Nanobody recognition of a centromere protein C-like surface

The binder covers a mixed surface of strands and loops on a centromere protein C-like protein from Bifurcata. The strands supply a patch of hydrophobic side chains, while the loops add mostly polar and charged ones.

The target sequence, which may represent a single domain: MYSFSAFVTDCVSSSNSHLLFISDDTVSIYKHLNTPFFSAGKLILKPLKEKGFQYSHTDTLVYHISCGKLLLTLYDQCYRLTAGDYFFIPPGNVYNIRNLLNKECVVFFTQMKGSRSENS

The starting nanobody (VHH): QVQLVESGGGLVQPRGSLRLSCAASGFTVSDVDMSWYRQAPGKEREMVSTIYAVGGITNYSDSVKGRFTISRDNAKNTVYLHMNSLKPEDTAVYYCNADTLRSPPWGQGTQVTVSS

Structure prediction before any mutation:
């Protein structure tokens, strides 16, 4: 059994704050919430750039496109997606997302932490 | 920009000890859940240990609990796996992982071999 302890203020985050920020010439990633069970935040794909192939390990990643259009490559399948669309990455999968527009693509994410959130 | 450099593997005798290192750049290790995984020949990759960003909480698989300790050194931006009481069953390639959602480093890992 796994237990988590946090202050009540850790349950809320504003868009102007973050727990982790990673940025390079292709993507900016903001984690706004992070617990042993899940994380949540947003990523911003810069114009015409791509995140690069990623592996989901034991996690499930749920994405929601807030604005823009992107190409999802999930294993060997490609999907053209637009603002309002949702998709998820099952555990054990390789995926990539590429911004199809010459403007920023904003995607919200929730990461459900799989076996590493299961206690011994 | 995110990089992880694994080291410290090798050949060790049973009941011996070994310390694996995972040096990180491009992010601060205390802001990120850091994990060790291992994969033995013919077996599925399994989680070994995690140190969470929140509160430095640690978690261990049942097979290593009480024998392995995960820790981090923020000044060196490095995560360690200190392995004690090693058994032949611990023989595997060990991989470090950083939960950044950006092209996490992957490579060949570091081989730990416990010979009888």
């Amino acid at each position: 059994m796994y237990s988590f302890s946090a202050f009540v203020t850790d349950c809320v985050s504003s868009s102007n704050s973050h727990l982790l920020f990673i940025s390079d010439d292709t993507v900016s990633i903001y984690k706004h919430l992070n617990t042993p069970f899940f994380s949540a935040g947003k990523l911003i794909l810069k114009p015409l750039k791509e995140k690069g192939f990623q592996y989901s390990h034991t996690d499930t990643l749920v994405y929601h496109i807030s604005c823009g259009k992107l190409l999802l490559t999930l294993y060997d399948q490609c999907y053209r997606l637009t603002a309002g669309d949702y998709f998820f990455i099952p555990p054990g999968n390789v995926y990539n997302i590429r911004n199809l527009l010459n403007k920023e693509c904003v995607v919200f994410f929730t990461q459900m932490k799989g076996s590493r959130s299961e206690n011994s | 920009q995110v990089q992880l450099v694994e080291s410290g593997g090798g050949l060790v005798q049973p009941r011996g000890s070994l310390r694996l290192s995972c040096a990180a750049s491009g992010f601060t290790v205390s802001d990120v859940d850091m994990s060790w995984y291992r994969q033995a020949p013919g077996k599925e990759r399994e989680m070994v240990s995690t140190i969470y960003a929140v509160g430095g909480i640690t978690n261990y698989s049942d097979s290593v609990k009480g024998r392995f300790t995960i820790s981090r050194d923020n000044a060196k931006n490095t995560v360690y796996l200190h392995m004690n009481s090693l058994k032949p069953e611990d023989t595997a390639v060990y991989y470090c992982n950083a939960d950044t959602l950006r092209s996490p480093p992957w490579g060949q890992g570091t081989q730990v071999t416990v010979s009888s």

Residues are numbered sequentially along each chain, without an antibody numbering scheme. All structures and binding effects described here come from computation, and none has been measured.

At the outset, the binder's third complementarity-determining region (CDR3) lies across target I22, V27, I29, K31 and F109. CDR1 meets target L20, K113 and R116, and CDR2 reaches target Y2, P36 and R116. Each step makes substitutions in the incumbent, the best design so far, and is compared with it.

1. With S35→W/Y52→H/N97→V, affinity is predicted to stay about the same, and the starting design remains the incumbent. In CDR1, W35 rests against target H57 and R116. In CDR2, H52 keeps the contact with target P36 but trades a hydrogen bond to the R116 backbone for packing, and V97 in CDR3 makes a similar trade at target H57. Added packing may roughly offset lost hydrogen bonding.

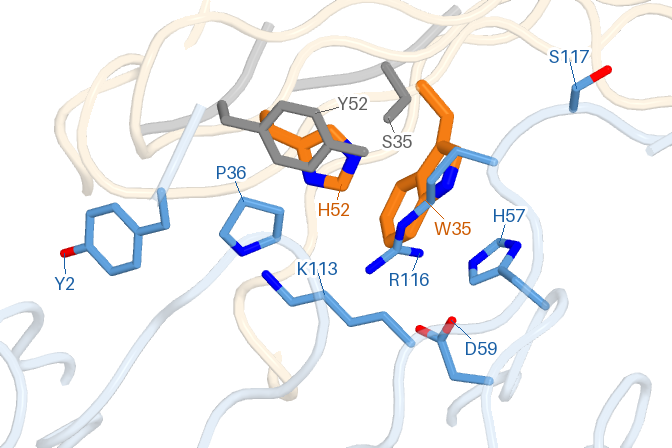
Y52→H and S35→W, with old side chains in gray, new ones in orange, and target residues including P36, H57 and R116 in blue. Only one of the repeated predictions is pictured each time, with dashes for its possible hydrogen bonds; the discussion ignores those that don't recur across predictions.

2. The binder with V54→D/T100→I/R102→S is expected to bind less avidly than the incumbent. In CDR3, R102 lies along target I22, V27 and I29, pairs with D24, and hydrogen-bonds to T26 and the K51 backbone. Serine is too short to do this work, a plausible cause of the decline. Binder I100 still meets target I22, D54 in CDR2 finds no lasting partner, and the pose shifts.

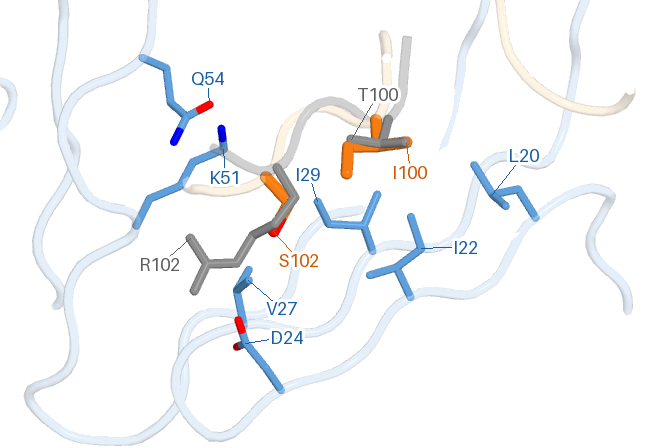
R102→S and T100→I beside target I22, D24, V27 and I29.

3. Following D31→G/V54→T/N59→L, predicted binding is enhanced, and this variant becomes the incumbent. Where the old residues only grazed target N34, the backbone of G31 in CDR1 now hydrogen-bonds to it, and T54 in CDR2 bonds to its backbone. Binder L59 packs against target R116, although positions 52 and 59 lose their bonds to that residue's backbone. Firmer anchoring at N34 may explain the gain, but no substitution is isolated.

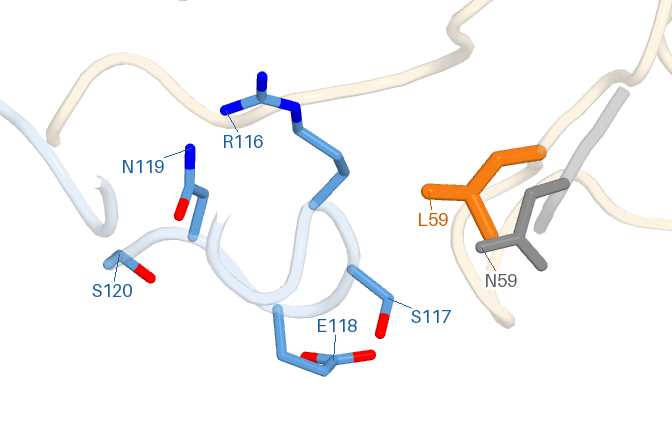
N59→L beside the target segment from R116 to S120.

4. With D33→E/T50→L/Y52→G, affinity is predicted to decrease. The longer acid at binder position 33 pairs with target R116 in place of K113, G52 gives up the ring that rested on target P36, and L50 remains marginal. The binder moves, losing among other contacts the salt bridge from its D99 to target R116.

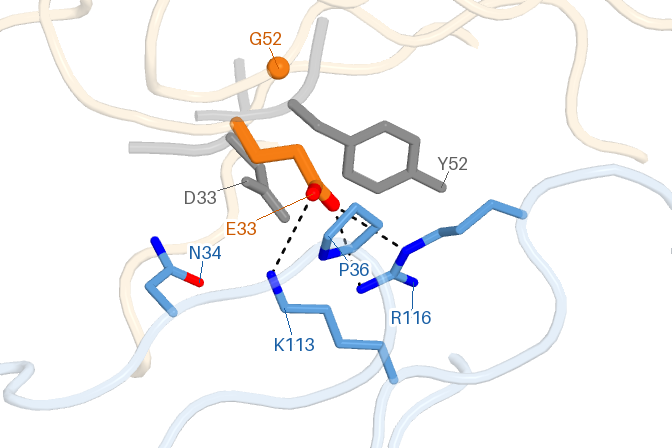
D33→E and Y52→G with target P36, K113 and R116.

5. The binder with F27→H/A53→G/S103→P is expected to hold the target less tightly than the incumbent. In CDR1, H27 gains packing on target F21 and I22 and a bond to the F21 backbone, while G53 loses a faint contact with target N34. In CDR3, proline has no amide hydrogen, and the backbone bond from position 103 to target Q54 disappears. That loss, or strain in the loop, may outweigh the gains.

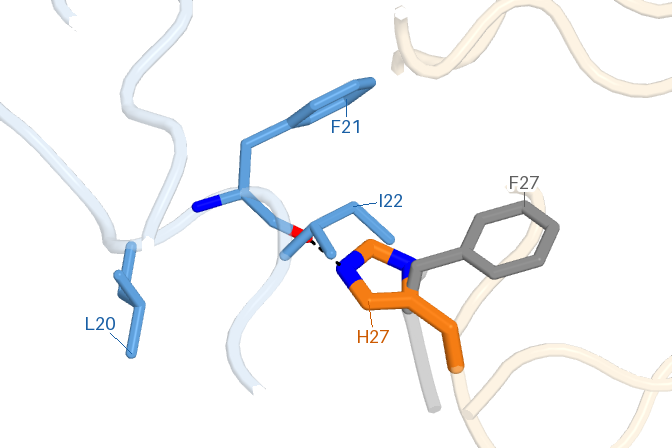
F27→H beside target L20, F21 and I22.

6. Following L101→K, predicted binding is sharply reduced. This CDR3 leucine sits against target I29, K31 and F109, with its backbone bonded to target K51. The lysine variant cannot be placed reliably, so its contacts are unknown. A positive charge is probably ill suited to a largely nonpolar site that already includes a lysine.

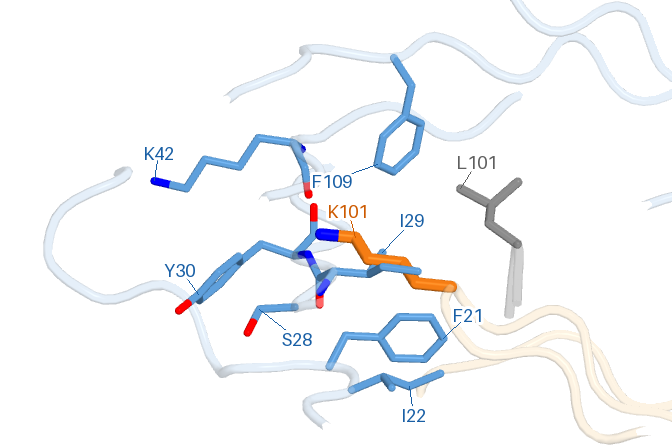
L101→K, superimposed on the earlier design's pose, with target I22, I29 and F109.

7. With T50→I/Y52→K/L59→D, affinity is predicted to fall steeply. These CDR2 substitutions put charges where binder Y52 and L59 lay against target P36 and R116, and they enlarge the peripheral residue 50. No dependable complex emerges. Loss of nonpolar packing is a reasonable inference, but the blame cannot be apportioned.

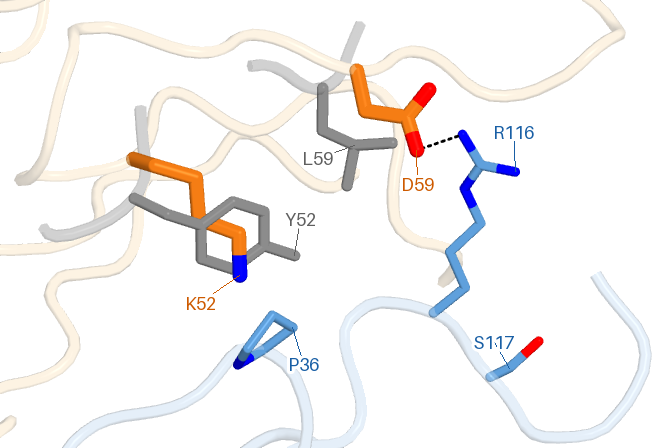
Y52→K and L59→D with target P36, R116 and S117.

8. The binder with T100→I is expected to bind about as avidly as the incumbent, which is retained. Threonine at this CDR3 position contacts target F21 and I22. Isoleucine keeps only I22, against which binder R102 now also rests. A more hydrophobic side chain brings no evident benefit, even beside a hydrophobic strand.

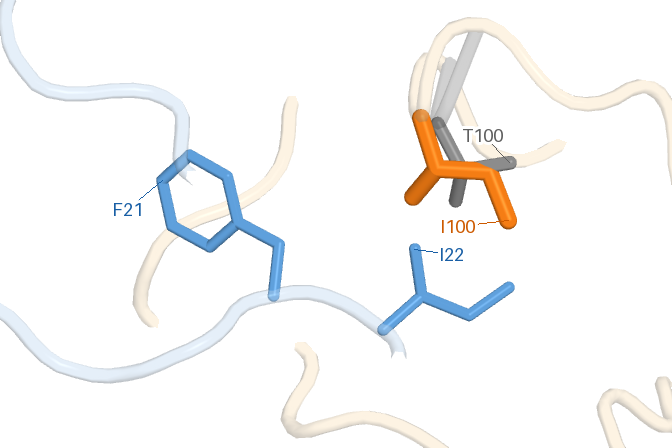
T100→I beside target F21 and I22.

9. Following T50→A/T100→M/R102→K, computed binding is reduced. Binder M100 preserves the threonine's packing, and A50 gives up very little. K102 still engages target D24 and T26 but loses V27 and the K51 backbone, while binder D99 loses its salt bridge to target K31 and L101 its packing there. Positive charge alone may not replace the reach and broad hydrogen-bonding group of arginine.

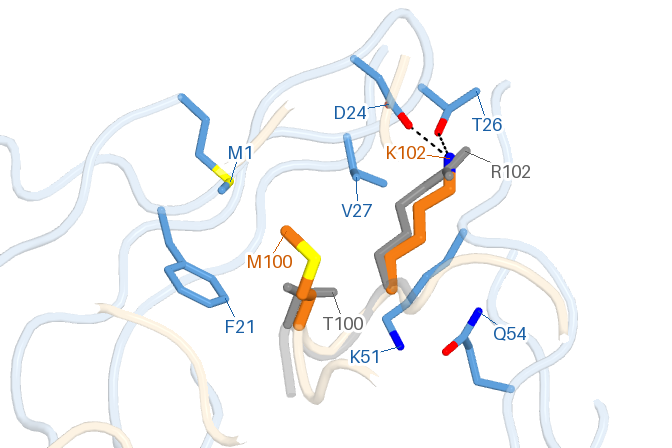
R102→K and T100→M with target F21, D24, T26, V27 and K51.

10. With G26→T/D33→E/D99→N, a large decrease in affinity is predicted. In CDR3, N99 keeps the hydrogen bonds to target K31 and Q111 but, being neutral, forfeits the salt bridges to K31 and R116. This may cost more than is saved by removing a like charge near target D59. Binder E33 still pairs with target K113, binder T26 makes no stable contact, and the pose changes.

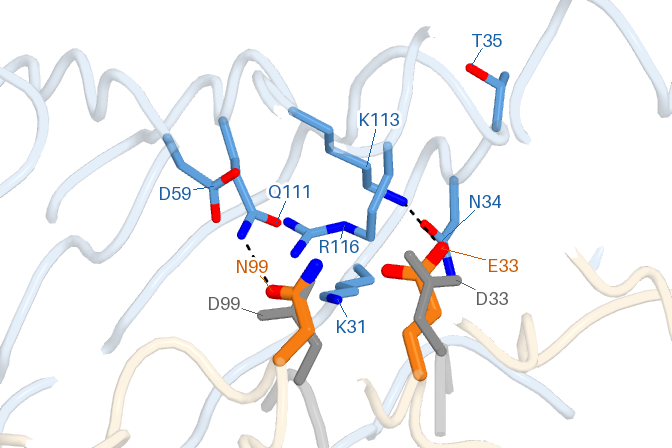
D99→N and D33→E among target K31, D59, Q111, K113 and R116.

11. The binder with F27→I/V32→I/G55→N is expected to bind less avidly than the incumbent. Both CDR1 isoleucines settle on target L20, with position 32 leaving target F21, while N55 stays clear of the interface. In CDR3, D99 loses its salt bridge to target R116 and L101 its contact with target I29. Repacking one loop appears to unsettle another.

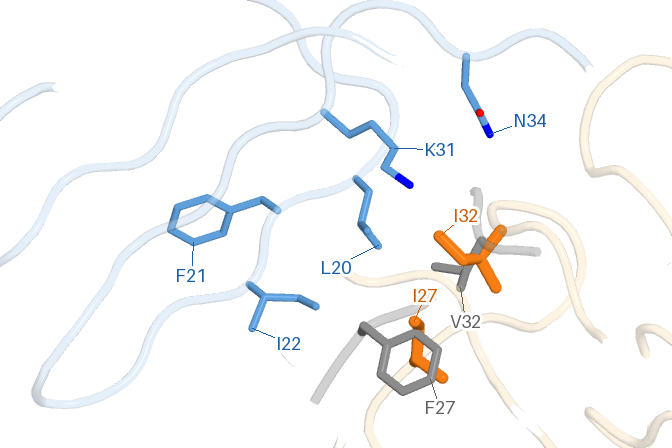
V32→I and F27→I beside target L20, F21 and I22.

12. Following G31→D/T54→D/R102→F, modelled binding is weakened. Binder positions 31 and 54 lose their hydrogen bonds with target N34, and D54 approaches the like charge of target D10. F102 covers target F21, I22 and I29 but cannot reproduce the arginine's polar bonds. The binder shifts, and new bonds from its T100 to target D59 and Q111 apparently do not compensate.

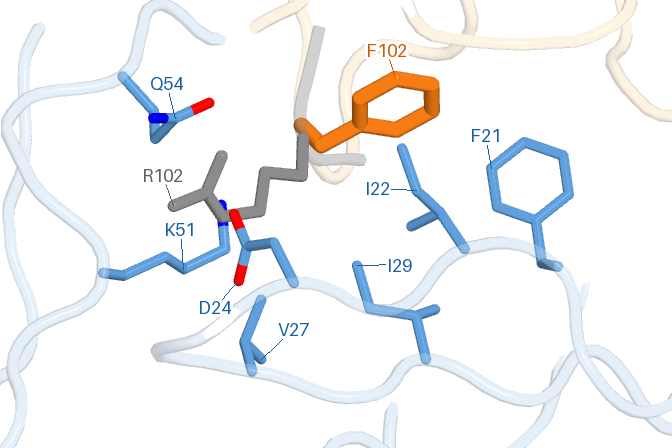
R102→F with target F21, I22, D24 and I29.

13. With G55→Y/L59→V/L101→Y, affinity is predicted to drop greatly. The complex is too uncertain for its contacts to be read. Tyrosine may be too bulky or polar for the site that binder L101 fills beside target I29 and F109, although the added ring at 55 and the shorter side chain at 59 could also contribute.

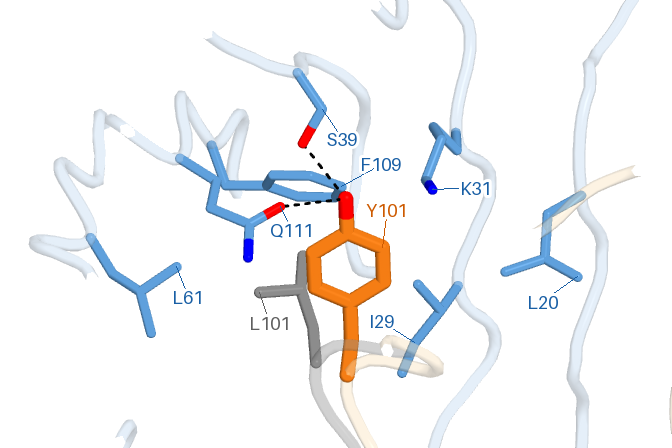
L101→Y among target I29, K31, L61 and F109.

14. The binder with Y52→S is expected to bind far less avidly than the incumbent. This lone substitution removes the ring lying on target P36, and no reliable binding arrangement remains. Aromatic faces pack well against proline. A need for such a ring would also fit the histidine tolerated in step 1 and the declines that accompany glycine and lysine.

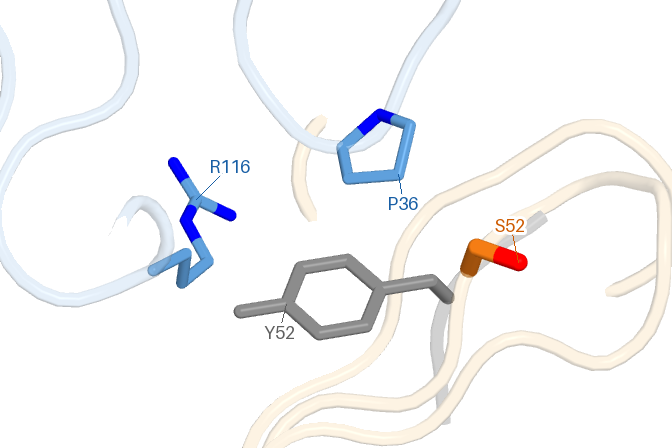
Y52→S beside target P36 and R116.

15. Following T54→D/L101→F/S103→Y, predicted binding is greatly reduced. Binder F101 retains the leucine's partners and adds target Q111, while Y103 keeps its backbone bond to target Q54 and adds packing. However, the pose shifts, binder D54 lacks the bond to target N34, and framework V2 leaves target I22. The contacts alone do not explain so large a decline.

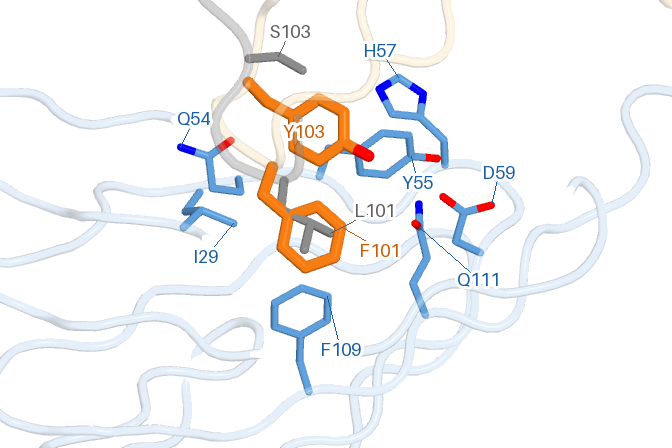
L101→F and S103→Y with target I29, Q54, F109 and Q111.

16. With P105→E, affinity is predicted to increase, and the variant becomes the incumbent. The CDR3 proline has no stable partner, whereas glutamate reaches target Q54 and hydrogen-bonds to it. Binder R102 also gains packing on target I22. These gains seem to outweigh the loss of the S103 backbone bond to target Q54 and of L101 packing on target I29.

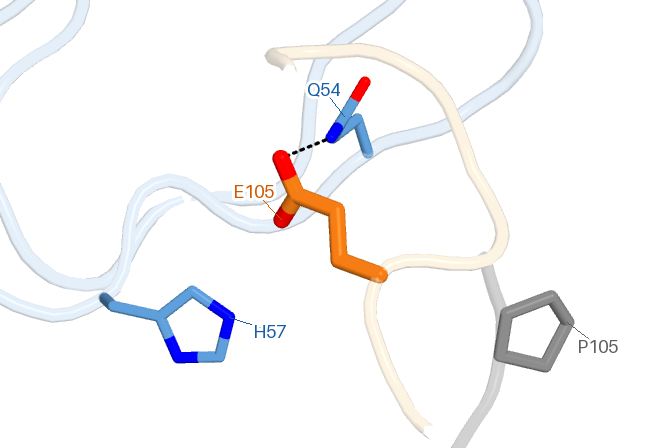
P105→E, with the old binder superimposed on the new pose, beside target Q54 and H57.

17. The binder with T28→S/V32→D/N97→K is expected to bind more avidly than the incumbent, and replaces it. Binder position 32 exchanges packing on target L20 for a salt bridge with target K31, which binder D99 relinquishes. K97 lies against target H57, to which E105 now hydrogen-bonds. Binder F27 and T100 take over the contact with L20, and S28 stays peripheral. The gain may reflect this whole redistribution of partners.

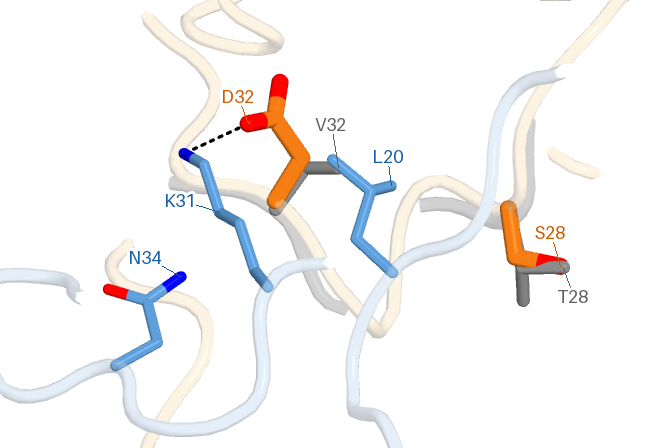
V32→D and T28→S with target L20, K31 and N34.

18. Following S28→M/T100→Q/R102→Y, computed binding is much reduced. Binder Q100 leaves target L20 and I22 for backbone bonds along target H57 to D59. Y102 still packs but loses the arginine's polar links, and M28 has no lasting contact. In the shifted pose, CDR1 loses its bonds to target K31 and N34, suggesting that the new interactions come at the expense of established ones.

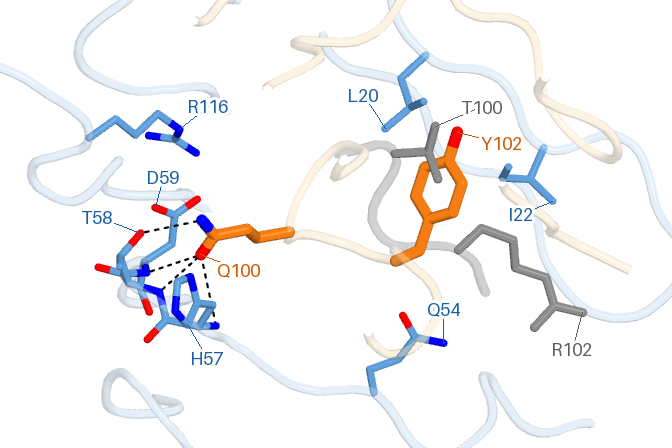
R102→Y and T100→Q with target I22, D24, H57, T58 and D59.

19. With E105→S, affinity is predicted to decrease. The short serine only brushes target H57, to which glutamate hydrogen-bonds. Packing also rearranges elsewhere, with binder F27 and T100 leaving target L20. Together with step 16, this suggests that position 105 benefits from the reach of glutamate, and perhaps from its charge.

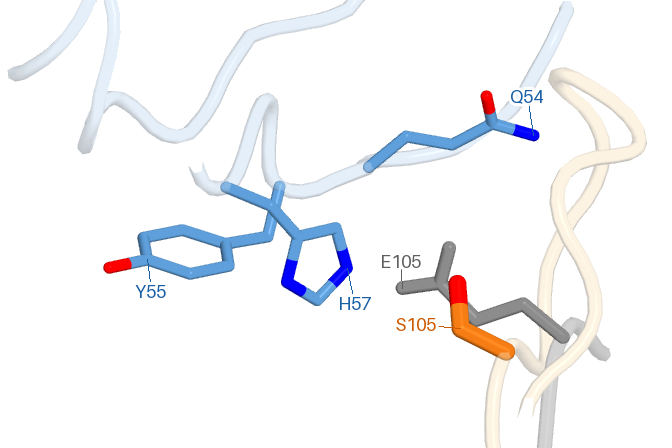
E105→S beside target Q54, Y55 and H57.

The best design overall is the incumbent from step 17, which is predicted to bind far better than the starting nanobody and has a confidently modelled interface. It carries T28→S/D31→G/V32→D/V54→T/N59→L/N97→K/P105→E, accumulated in steps 3, 16 and 17.

Its sequence: QVQLVESGGGLVQPRGSLRLSCAASGFSVSGDDMSWYRQAPGKEREMVSTIYATGGITLYSDSVKGRFTISRDNAKNTVYLHMNSLKPEDTAVYYCKADTLRSPEWGQGTQVTVSS

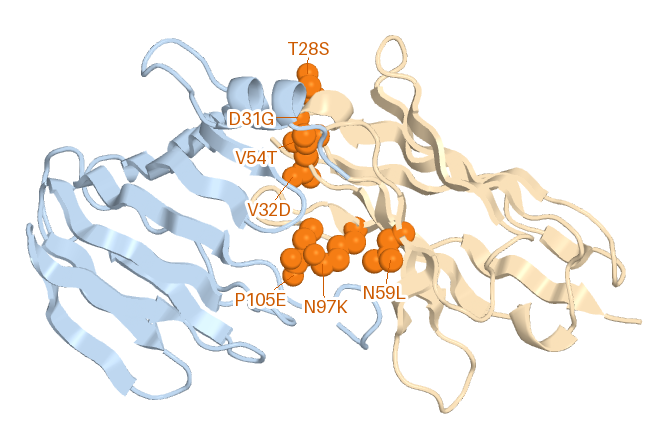
The whole final complex, with the target in pale blue, the binder in pale orange, and side chains that differ from the start as orange spheres.

On this target, the predictions favor well-fitted nonpolar anchors surrounded by specific polar bonds. Single substitutions give the clearest support to three binder residues: leucine at 101 against target F109, an aromatic ring at 52 against target P36, and glutamate at 105 reaching target Q54 or H57.

Evidence from combined substitutions is less direct. It favors arginine at binder position 102, spanning the hydrophobic strands and target D24, and aspartates at 32, 33 and 99, facing target K31, K113 and R116 respectively. It also supports binder G31 and T54 around target N34, L59 against target R116, and K97 against target H57. Position 100 accepts threonine or isoleucine about equally.

The predictions disfavor lysine at 101 and serine at 52 or 105. Variants that put an aromatic ring at 101, replace R102, neutralize D99 or place aspartate at 54 also fare worse, although always alongside other substitutions. Every variant that shifts the pose is predicted to bind less well, even when it gains contacts, so the favored additions are those that leave the binder seated where it is.